The target is an HTH merR-type domain-containing protein from Pseudomonadota, possibly just one domain of it.

Target sequence: MSKTYSISELANEFDLTTRSIRFYEDQELLHPTRRGQTRVYSSKDRVRLKLTIRGKRLGFSLAEIRELFELWDETRSGSKSSCI

Starting nanobody, numbered sequentially along the chain: QVQLQESGGGLVQAGGSLRLSCAASERTSSIGIMGWFRQGPGKEREFAAAIRLSGGETYYADSVKGRFTISRDNDKNTVYLQMNSLKPDDTAVYYCAATSISGWWFADIEEAYDYWGQGTQVTVSS

The predicted pose of the binder on its target:
């Protein structure tokens, strides 16, 4: 298990509110785990947040970004050839 | 299994130039993007440059844009990093990396790269 992040650390890094990060979790773009009542974000979550912001700046919808993440997950598991 | 071998590292004075090469163990159509990451003393590894092998599109970190040029040979077996106007801050171990993902979206995402070279040291003296 590599480095983990708090919601505040991610908000500061990406110049976002914690509300925005919770919204992205609600949209299934991020999948934090819990340590007690505190959300713990993985390095994969940090990468997903970075890519979410990038996709929005390029005009992609959150649904389109989610589809990209689903394809990436399938590629990493070896179920499909990557074309993303 | 793709194996990557870097070469061309060394010691160079500030303002100088150096060219790194990265050879893949064999030509493979499964590689979509090749790139360079670097790790300076006491720093996390960071993206420097990448190239999509099918179309030749290039991607650069802001810190190297305009000074570094990534390129590929015609058979896509070797990529090069031409480093000009080198600064002491460019001192790092430079790693070649490759991914089967061909989307530019992932070009600078370290976690997307499956194959890594051993690294080559670049030292820029003042």
């Amino acid at each position: 298990m590599s480095k983990t992040y708090s919601i505040s650390e991610l908000a500061n890094e990406f110049d976002l509110t914690t509300r925005s990060i919770r919204f992205y979790e609600d949209q299934e773009l991020l999948h934090p785990t819990r340590r007690g009542q505190t959300r713990v974000y993985s390095s994969k979550d940090r990468v997903r947040l970075k890519l979410t912001i990038r996709g929005k700046r390029l005009g992609f919808s959150l649904a389109e970004i989610r589809e990209l993440f689903e394809l990436w997950d399938e590629t990493r598991s070896g179920s499909k050839s990557s074309c993303i | 299994q793709v194996q990557l071998q870097e070469s061309g590292g060394g010691l160079v004075q500030a303002g100088g130039s150096l060219r790194l090469s990265c050879a893949a163990s064999e030509r493979t159509s499964s590689i979509g993007i090749m790139g360079w990451f670097r790790q300076g003393p006491g720093k996390e590894r960071e993206f420097a440059a990448a190239i999509r092998l099918s179309g030749g599109e290039t991607y650069y970190a802001d810190s190297v844009k305009g000074r570094f040029t990534i390129s590929r040979d015609n058979d896509k077996n070797t990529v090069y990093l031409q480093m000009n106007s080198l600064k002491p801050d460019d001192t790092a171990v430079y790693y070649c990396a490759a991914t089967s993902i061909s989307g530019w979206w992932f070009a600078d995402i370290e976690e997307a790269y499956d194959y890594w070279g051993q690294g080559t040291q670049v030292t820029v003296s003042s």

All structures and binding effects here are computed rather than measured.

## Step 1: E57S and D114S

Is predicted binding impaired by E57S and D114S?

Result: Yes, impaired. The edits replace acidic side chains in the binder's CDR2 and CDR3 with small, neutral serines. Neither the start nor the variant docks convincingly, so contacts cannot explain the drop. The start remains the working design.

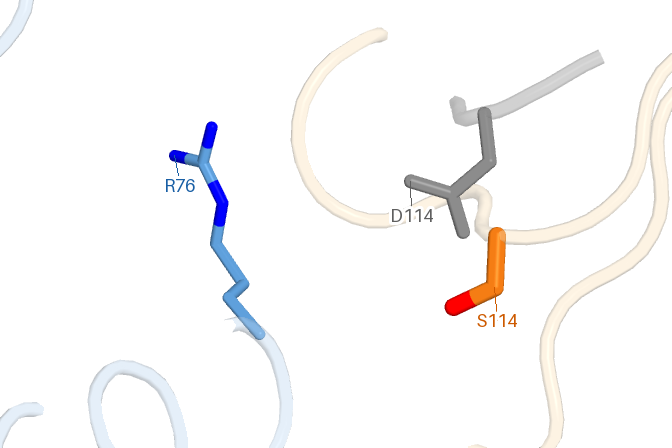
D114S near target R76, with the old side chain in gray, the new one in orange and target residues in blue. The close-ups each come from a single predicted structure, whose polar contacts are dashed; the text counts only contacts that most of the models share.

## Step 2: W104A and I109F

How would W104A and I109F change the modelled interaction?

Result: They would weaken it. CDR3 loses one aromatic side chain and gains another. With no reliable pose, their effects cannot be separated, and both are dropped.

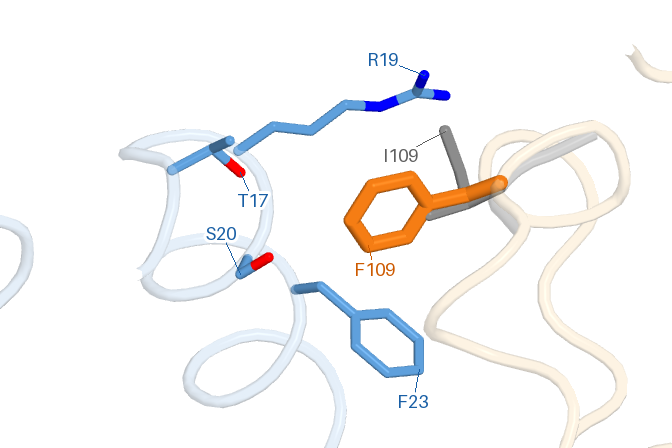
I109F with target T17, R19, S20 and F23, the old binder laid onto the new pose.

## Step 3: T99D

Is the T99D variant predicted to bind more tightly than the working design?

Result: No, less tightly. This puts a negative charge near the beginning of CDR3. The binder's placement stays uncertain, leaving the cause unclear, and T99 stays.

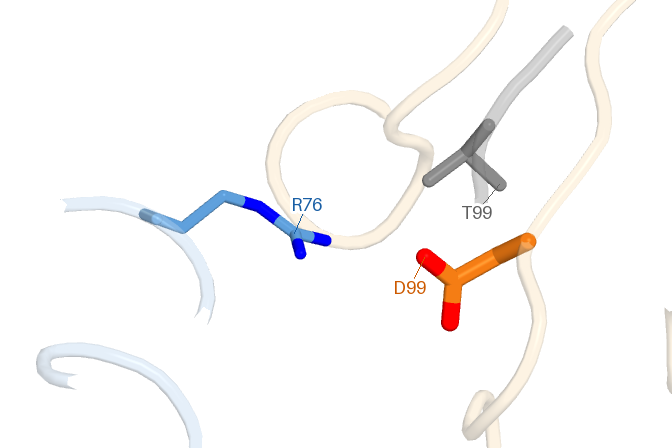
T99D near target R76.

## Step 4: F106E and D114N

What impact do F106E and D114N have on predicted binding?

Result: Negative, most likely. In CDR3, a hydrophobic ring becomes an acid and an acid becomes a neutral amide. There is still no dependable interface to interpret, and neither edit is kept.

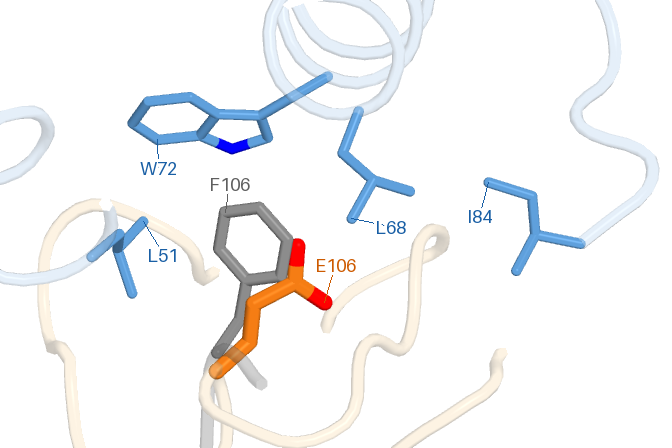
F106E with target L51, L68, W72 and I84.

## Step 5: D108G

Does D108G impair computed binding?

Result: Yes, it does. Glycine removes a charge from CDR3 and allows more backbone freedom. Without a settled pose we cannot tell which matters, and the working design is unchanged.

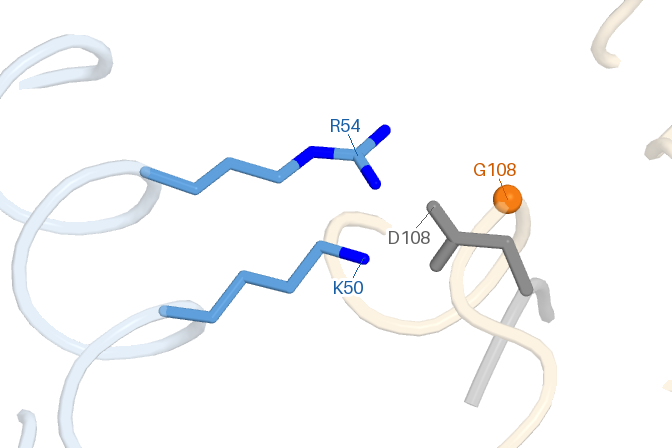
D108G with target K50 and R54.

## Step 6: R52S, I109F, A112L and D114S

How would R52S, I109F, A112L and D114S change the predicted interaction?

Result: They would strengthen it greatly. A confident pose appears, and this becomes the working design. In CDR3, F109 lies against the target's helical K50, L51 and R54, while L112 meets target L51 and W72. The binder's S52, in CDR2, and S114 make no consistent contact.

Both larger hydrophobic residues suit this surface, since even lysine and arginine offer greasy stems to pack against. Still, no single edit can take the credit: I109F and D114S each appeared earlier in combinations that fared worse.

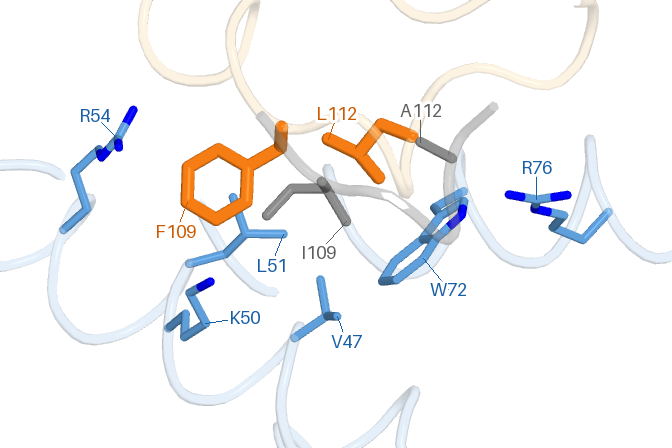
I109F and A112L with target V47, K50, L51, R54, W72 and R76.

## Step 7: G32K and S100E

With G32K and S100E, is the binder expected to hold the target more tightly?

Result: Yes, more tightly. In CDR3, S100 only grazes the target's loop residue T75, whereas the longer E100 rests against it. Position 32, in CDR1, has no steady contact before or after. The extra reach may help, though the edits are not tested separately. Both join the working design.

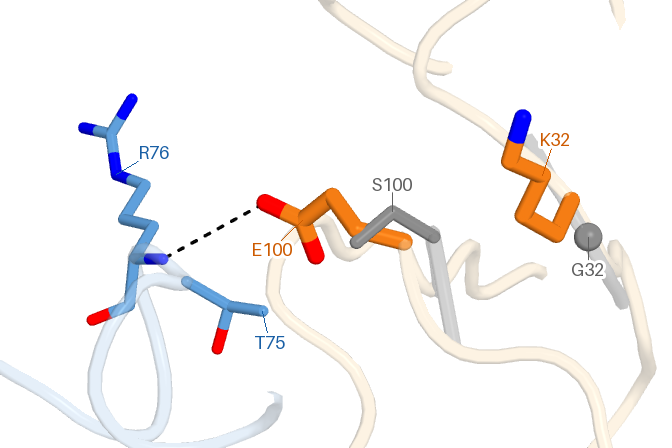
S100E and G32K with target T75 and R76.

## Step 8: F109H and S114L

How would you describe the predicted impact of F109H and S114L?

Result: Strongly negative, most likely. The pose becomes unreliable, and both edits are rejected. In the working design, F109 covers target L51 and R54. The binder's S114 now touches target R76 and hydrogen-bonds to S77, including its backbone. Histidine is more polar than phenylalanine, and leucine has no hydroxyl for those bonds, so either could be responsible.

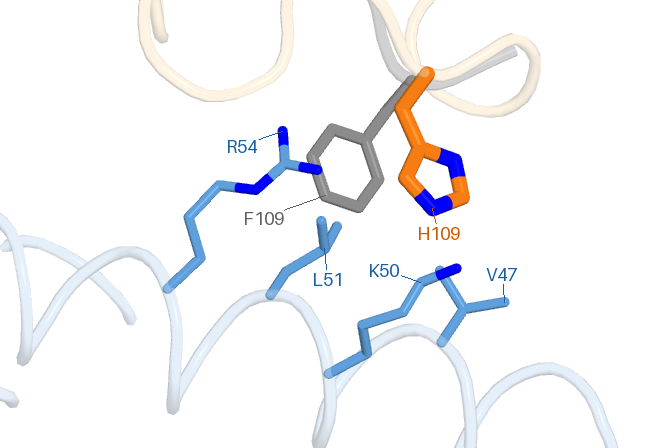
F109H with target V47, K50, L51 and R54.

## Step 9: L112I, Y113S, S114I and Y115R

Is modelled binding impaired by L112I, Y113S, S114I and Y115R?

Result: Yes, severely. The variant has no trustworthy pose and is discarded. In the working design, L112 packs against target L51 and W72, and its backbone bonds to S77. The binder's Y113 brushes target S77, S114 hydrogen-bonds to it, and Y115 leans on target R76.

The edits change the leucine's shape, remove the serine's hydroxyl and both rings, and put a positive charge near an arginine. Any of these could unsettle the fit.

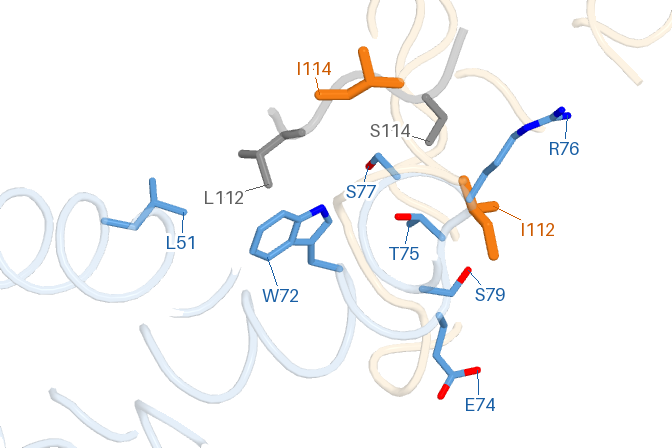
L112I and S114I with target L51, W72 and the stretch around R76 and S77, the variant laid onto the earlier design's pose.

## Step 10: E100S and F106V

What would E100S and F106V do to the computed interaction?

Result: They would weaken it substantially. Back as serine, binder position 100 loses its hold on target T75. V106 keeps the contact F106 makes with target L68 and adds L51, while the binder's I101 also reaches L68. Those additions do not rescue the design, perhaps because the shorter side chains fit less snugly. Neither edit is kept.

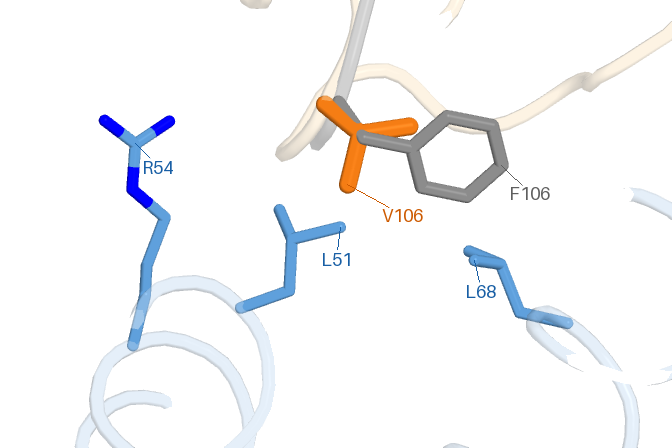
F106V with target L51, R54 and L68.

## Step 11: Y113H and Y115D

Is the Y113H and Y115D variant predicted to bind more tightly than the working design?

Result: No, far less tightly. It no longer docks with confidence, so both tyrosines stay. The binder's Y113 only skims target S77, while Y115 packs against R76. Aspartate might seem a natural partner for arginine, but it lacks a ring's broad packing surface. That loss may matter, as may the histidine.

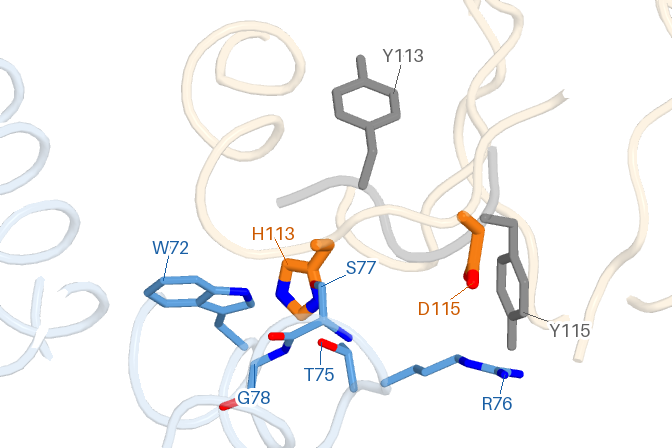
Y113H and Y115D with target W72, T75, R76, S77 and G78, the variant laid onto the earlier design's pose.

## Step 12: W104S

How would you describe the effect of W104S on modelled binding?

Result: Very negative, most likely. The binder's W104 covers target L58, in a helix, and F60, in a loop. Serine makes no lasting contact. This lone edit suggests that the hydrophobic pair needs a large nonpolar partner, and W104 stays.

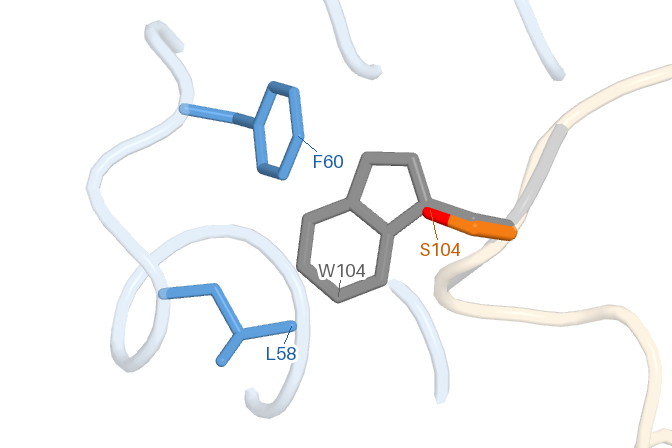
W104S with target L58 and F60.

## Step 13: G103N

Is binding expected to suffer with G103N?

Result: Yes, badly. The binder's G103 has no steady target contact, yet asparagine here leaves the pose uncertain. Glycine may permit a backbone shape or tight fit that positions the neighbouring tryptophans, although the contacts do not establish this. G103 stays.

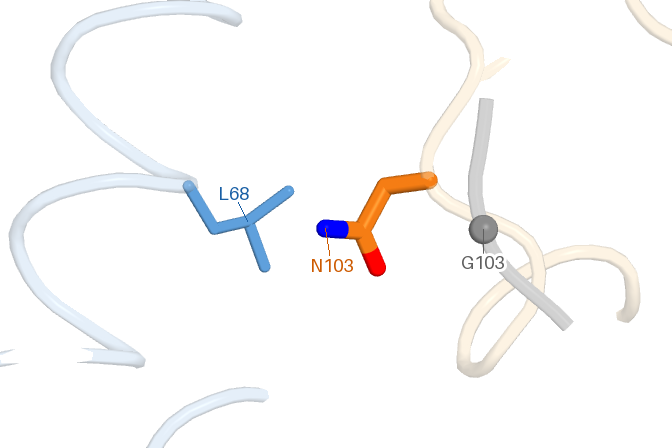
G103N near target L68.

## Step 14: E100Q and W105Y

How would E100Q and W105Y alter the predicted interaction?

Result: They would weaken it greatly. Q100 still meets target T75. The binder's W105 spans target L51, R54, G55, L58, F60 and L68, but Y105 packs only against L58 and F60, while keeping the backbone hydrogen bond to R54. The binder's F106 picks up target L51, R54 and G55, and W104 loses L58 and F60.

The smaller ring seems to rearrange the aromatic cluster, though the lost charge at 100 may also contribute. Both edits are dropped.

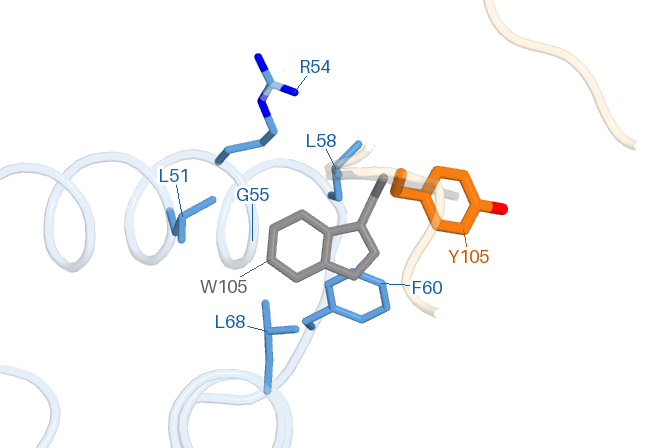
W105Y with target L51, R54, G55, L58, F60 and L68.

## Step 15: A107V

Does the A107V variant bind more tightly in the predictions?

Result: Yes, more tightly. Neither alanine nor valine at this CDR3 position makes steady contact with the target, so the interface does not explain the gain. The branched side chain might help hold the loop in shape. V107 joins the working design.

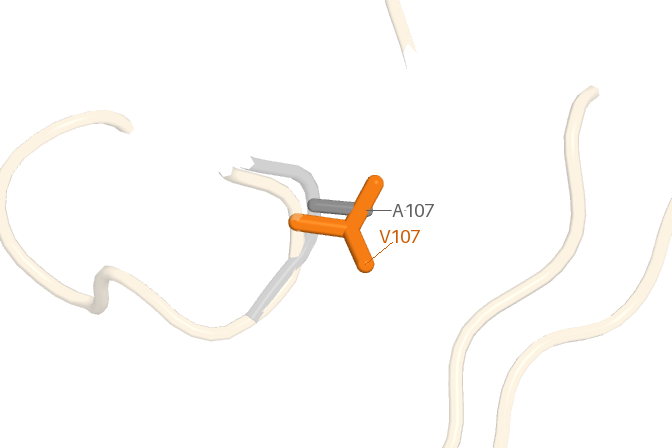
A107V, with no target residue close enough to be drawn.

## Step 16: E100L, E111Y, L112D and S114T

What is the expected impact of E100L, E111Y, L112D and S114T?

Result: Sharply negative, most likely. The variant loses its defined pose and is set aside. All four original residues touch the target: E100 at T75, E111 at V47, W72 and S77, L112 at L51 and W72, and S114 at S77. Placing aspartate against hydrophobic L51 and W72 looks especially costly, but the other edits may share the blame.

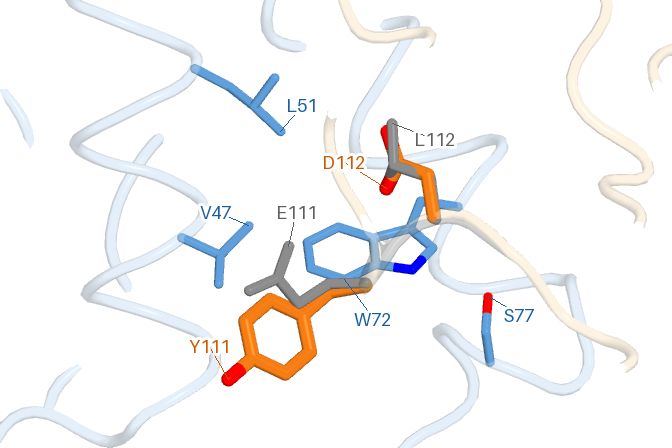
E111Y and L112D with target V47, L51, W72 and S77, the variant laid onto the earlier design's pose.

## Step 17: F109W

Is predicted binding impaired by F109W?

Result: Yes, heavily. The binder's F109 fits against target K50, L51 and R54, while tryptophan yields no convincing pose. Its larger ring system may not suit the space, so F109 stays.

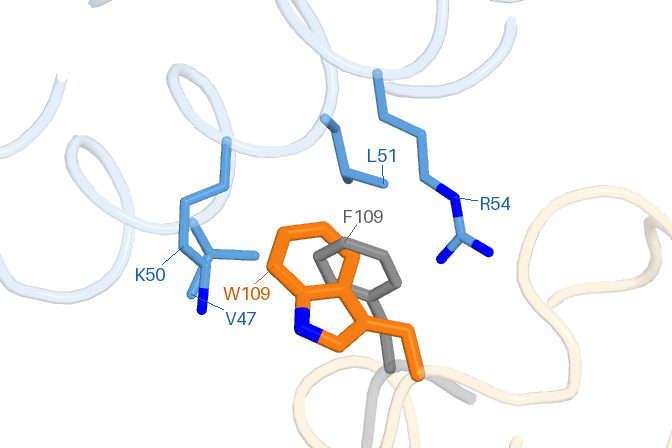
F109W with target V47, K50, L51 and R54.

## What this target wants

The best design comes from step 15 and carries G32K, R52S, S100E, A107V, I109F, A112L and D114S. It has a confident modelled interface and is predicted to bind far better than the start.

Final sequence: QVQLQESGGGLVQAGGSLRLSCAASERTSSIKIMGWFRQGPGKEREFAAAISLSGGETYYADSVKGRFTISRDNDKNTVYLQMNSLKPDDTAVYYCAATEISGWWFVDFEELYSYWGQGTQVTVSS

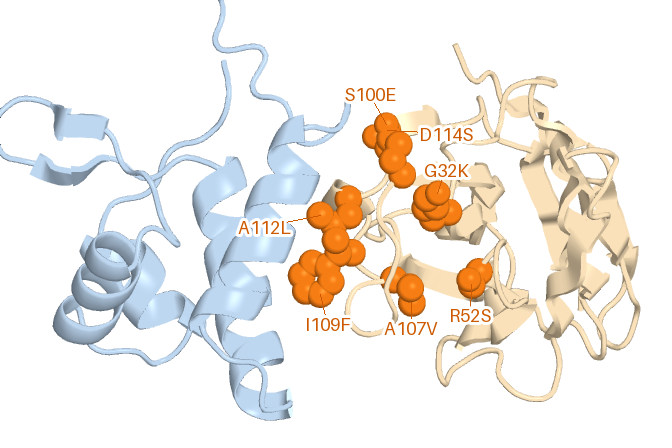
The final complex, with the target in pale blue, the binder in pale orange and side chains that differ from the start as orange spheres.

The predictions favor a CDR3 that covers the target's hydrophobic helical surface with well-fitted nonpolar side chains. The binder's W104 covers target L58 and F60, and W105 stretches from L51 to L68. Its F106 meets target L68, F109 lies on K50, L51 and R54, and L112 bridges L51 and W72. Binder I101 adds packing against target W72 and T75.

Polar residues complete the modelled interface. The binder's D108 forms a salt bridge with target R54, and the small S114 hydrogen-bonds to S77. Binder E100 reaches target T75, while E111 packs against V47 and W72 and uses its backbone to bond with W72 and S77. Among binder positions without steady contact, the predictions favor glycine at 103 and valine at 107.

The clearest things to avoid, each tested alone, are serine at 104, asparagine at 103 and tryptophan at 109. Combined edits also caution against shrinking 105 or 106, charging 112, enlarging 114, or replacing the tyrosines at 113 and 115.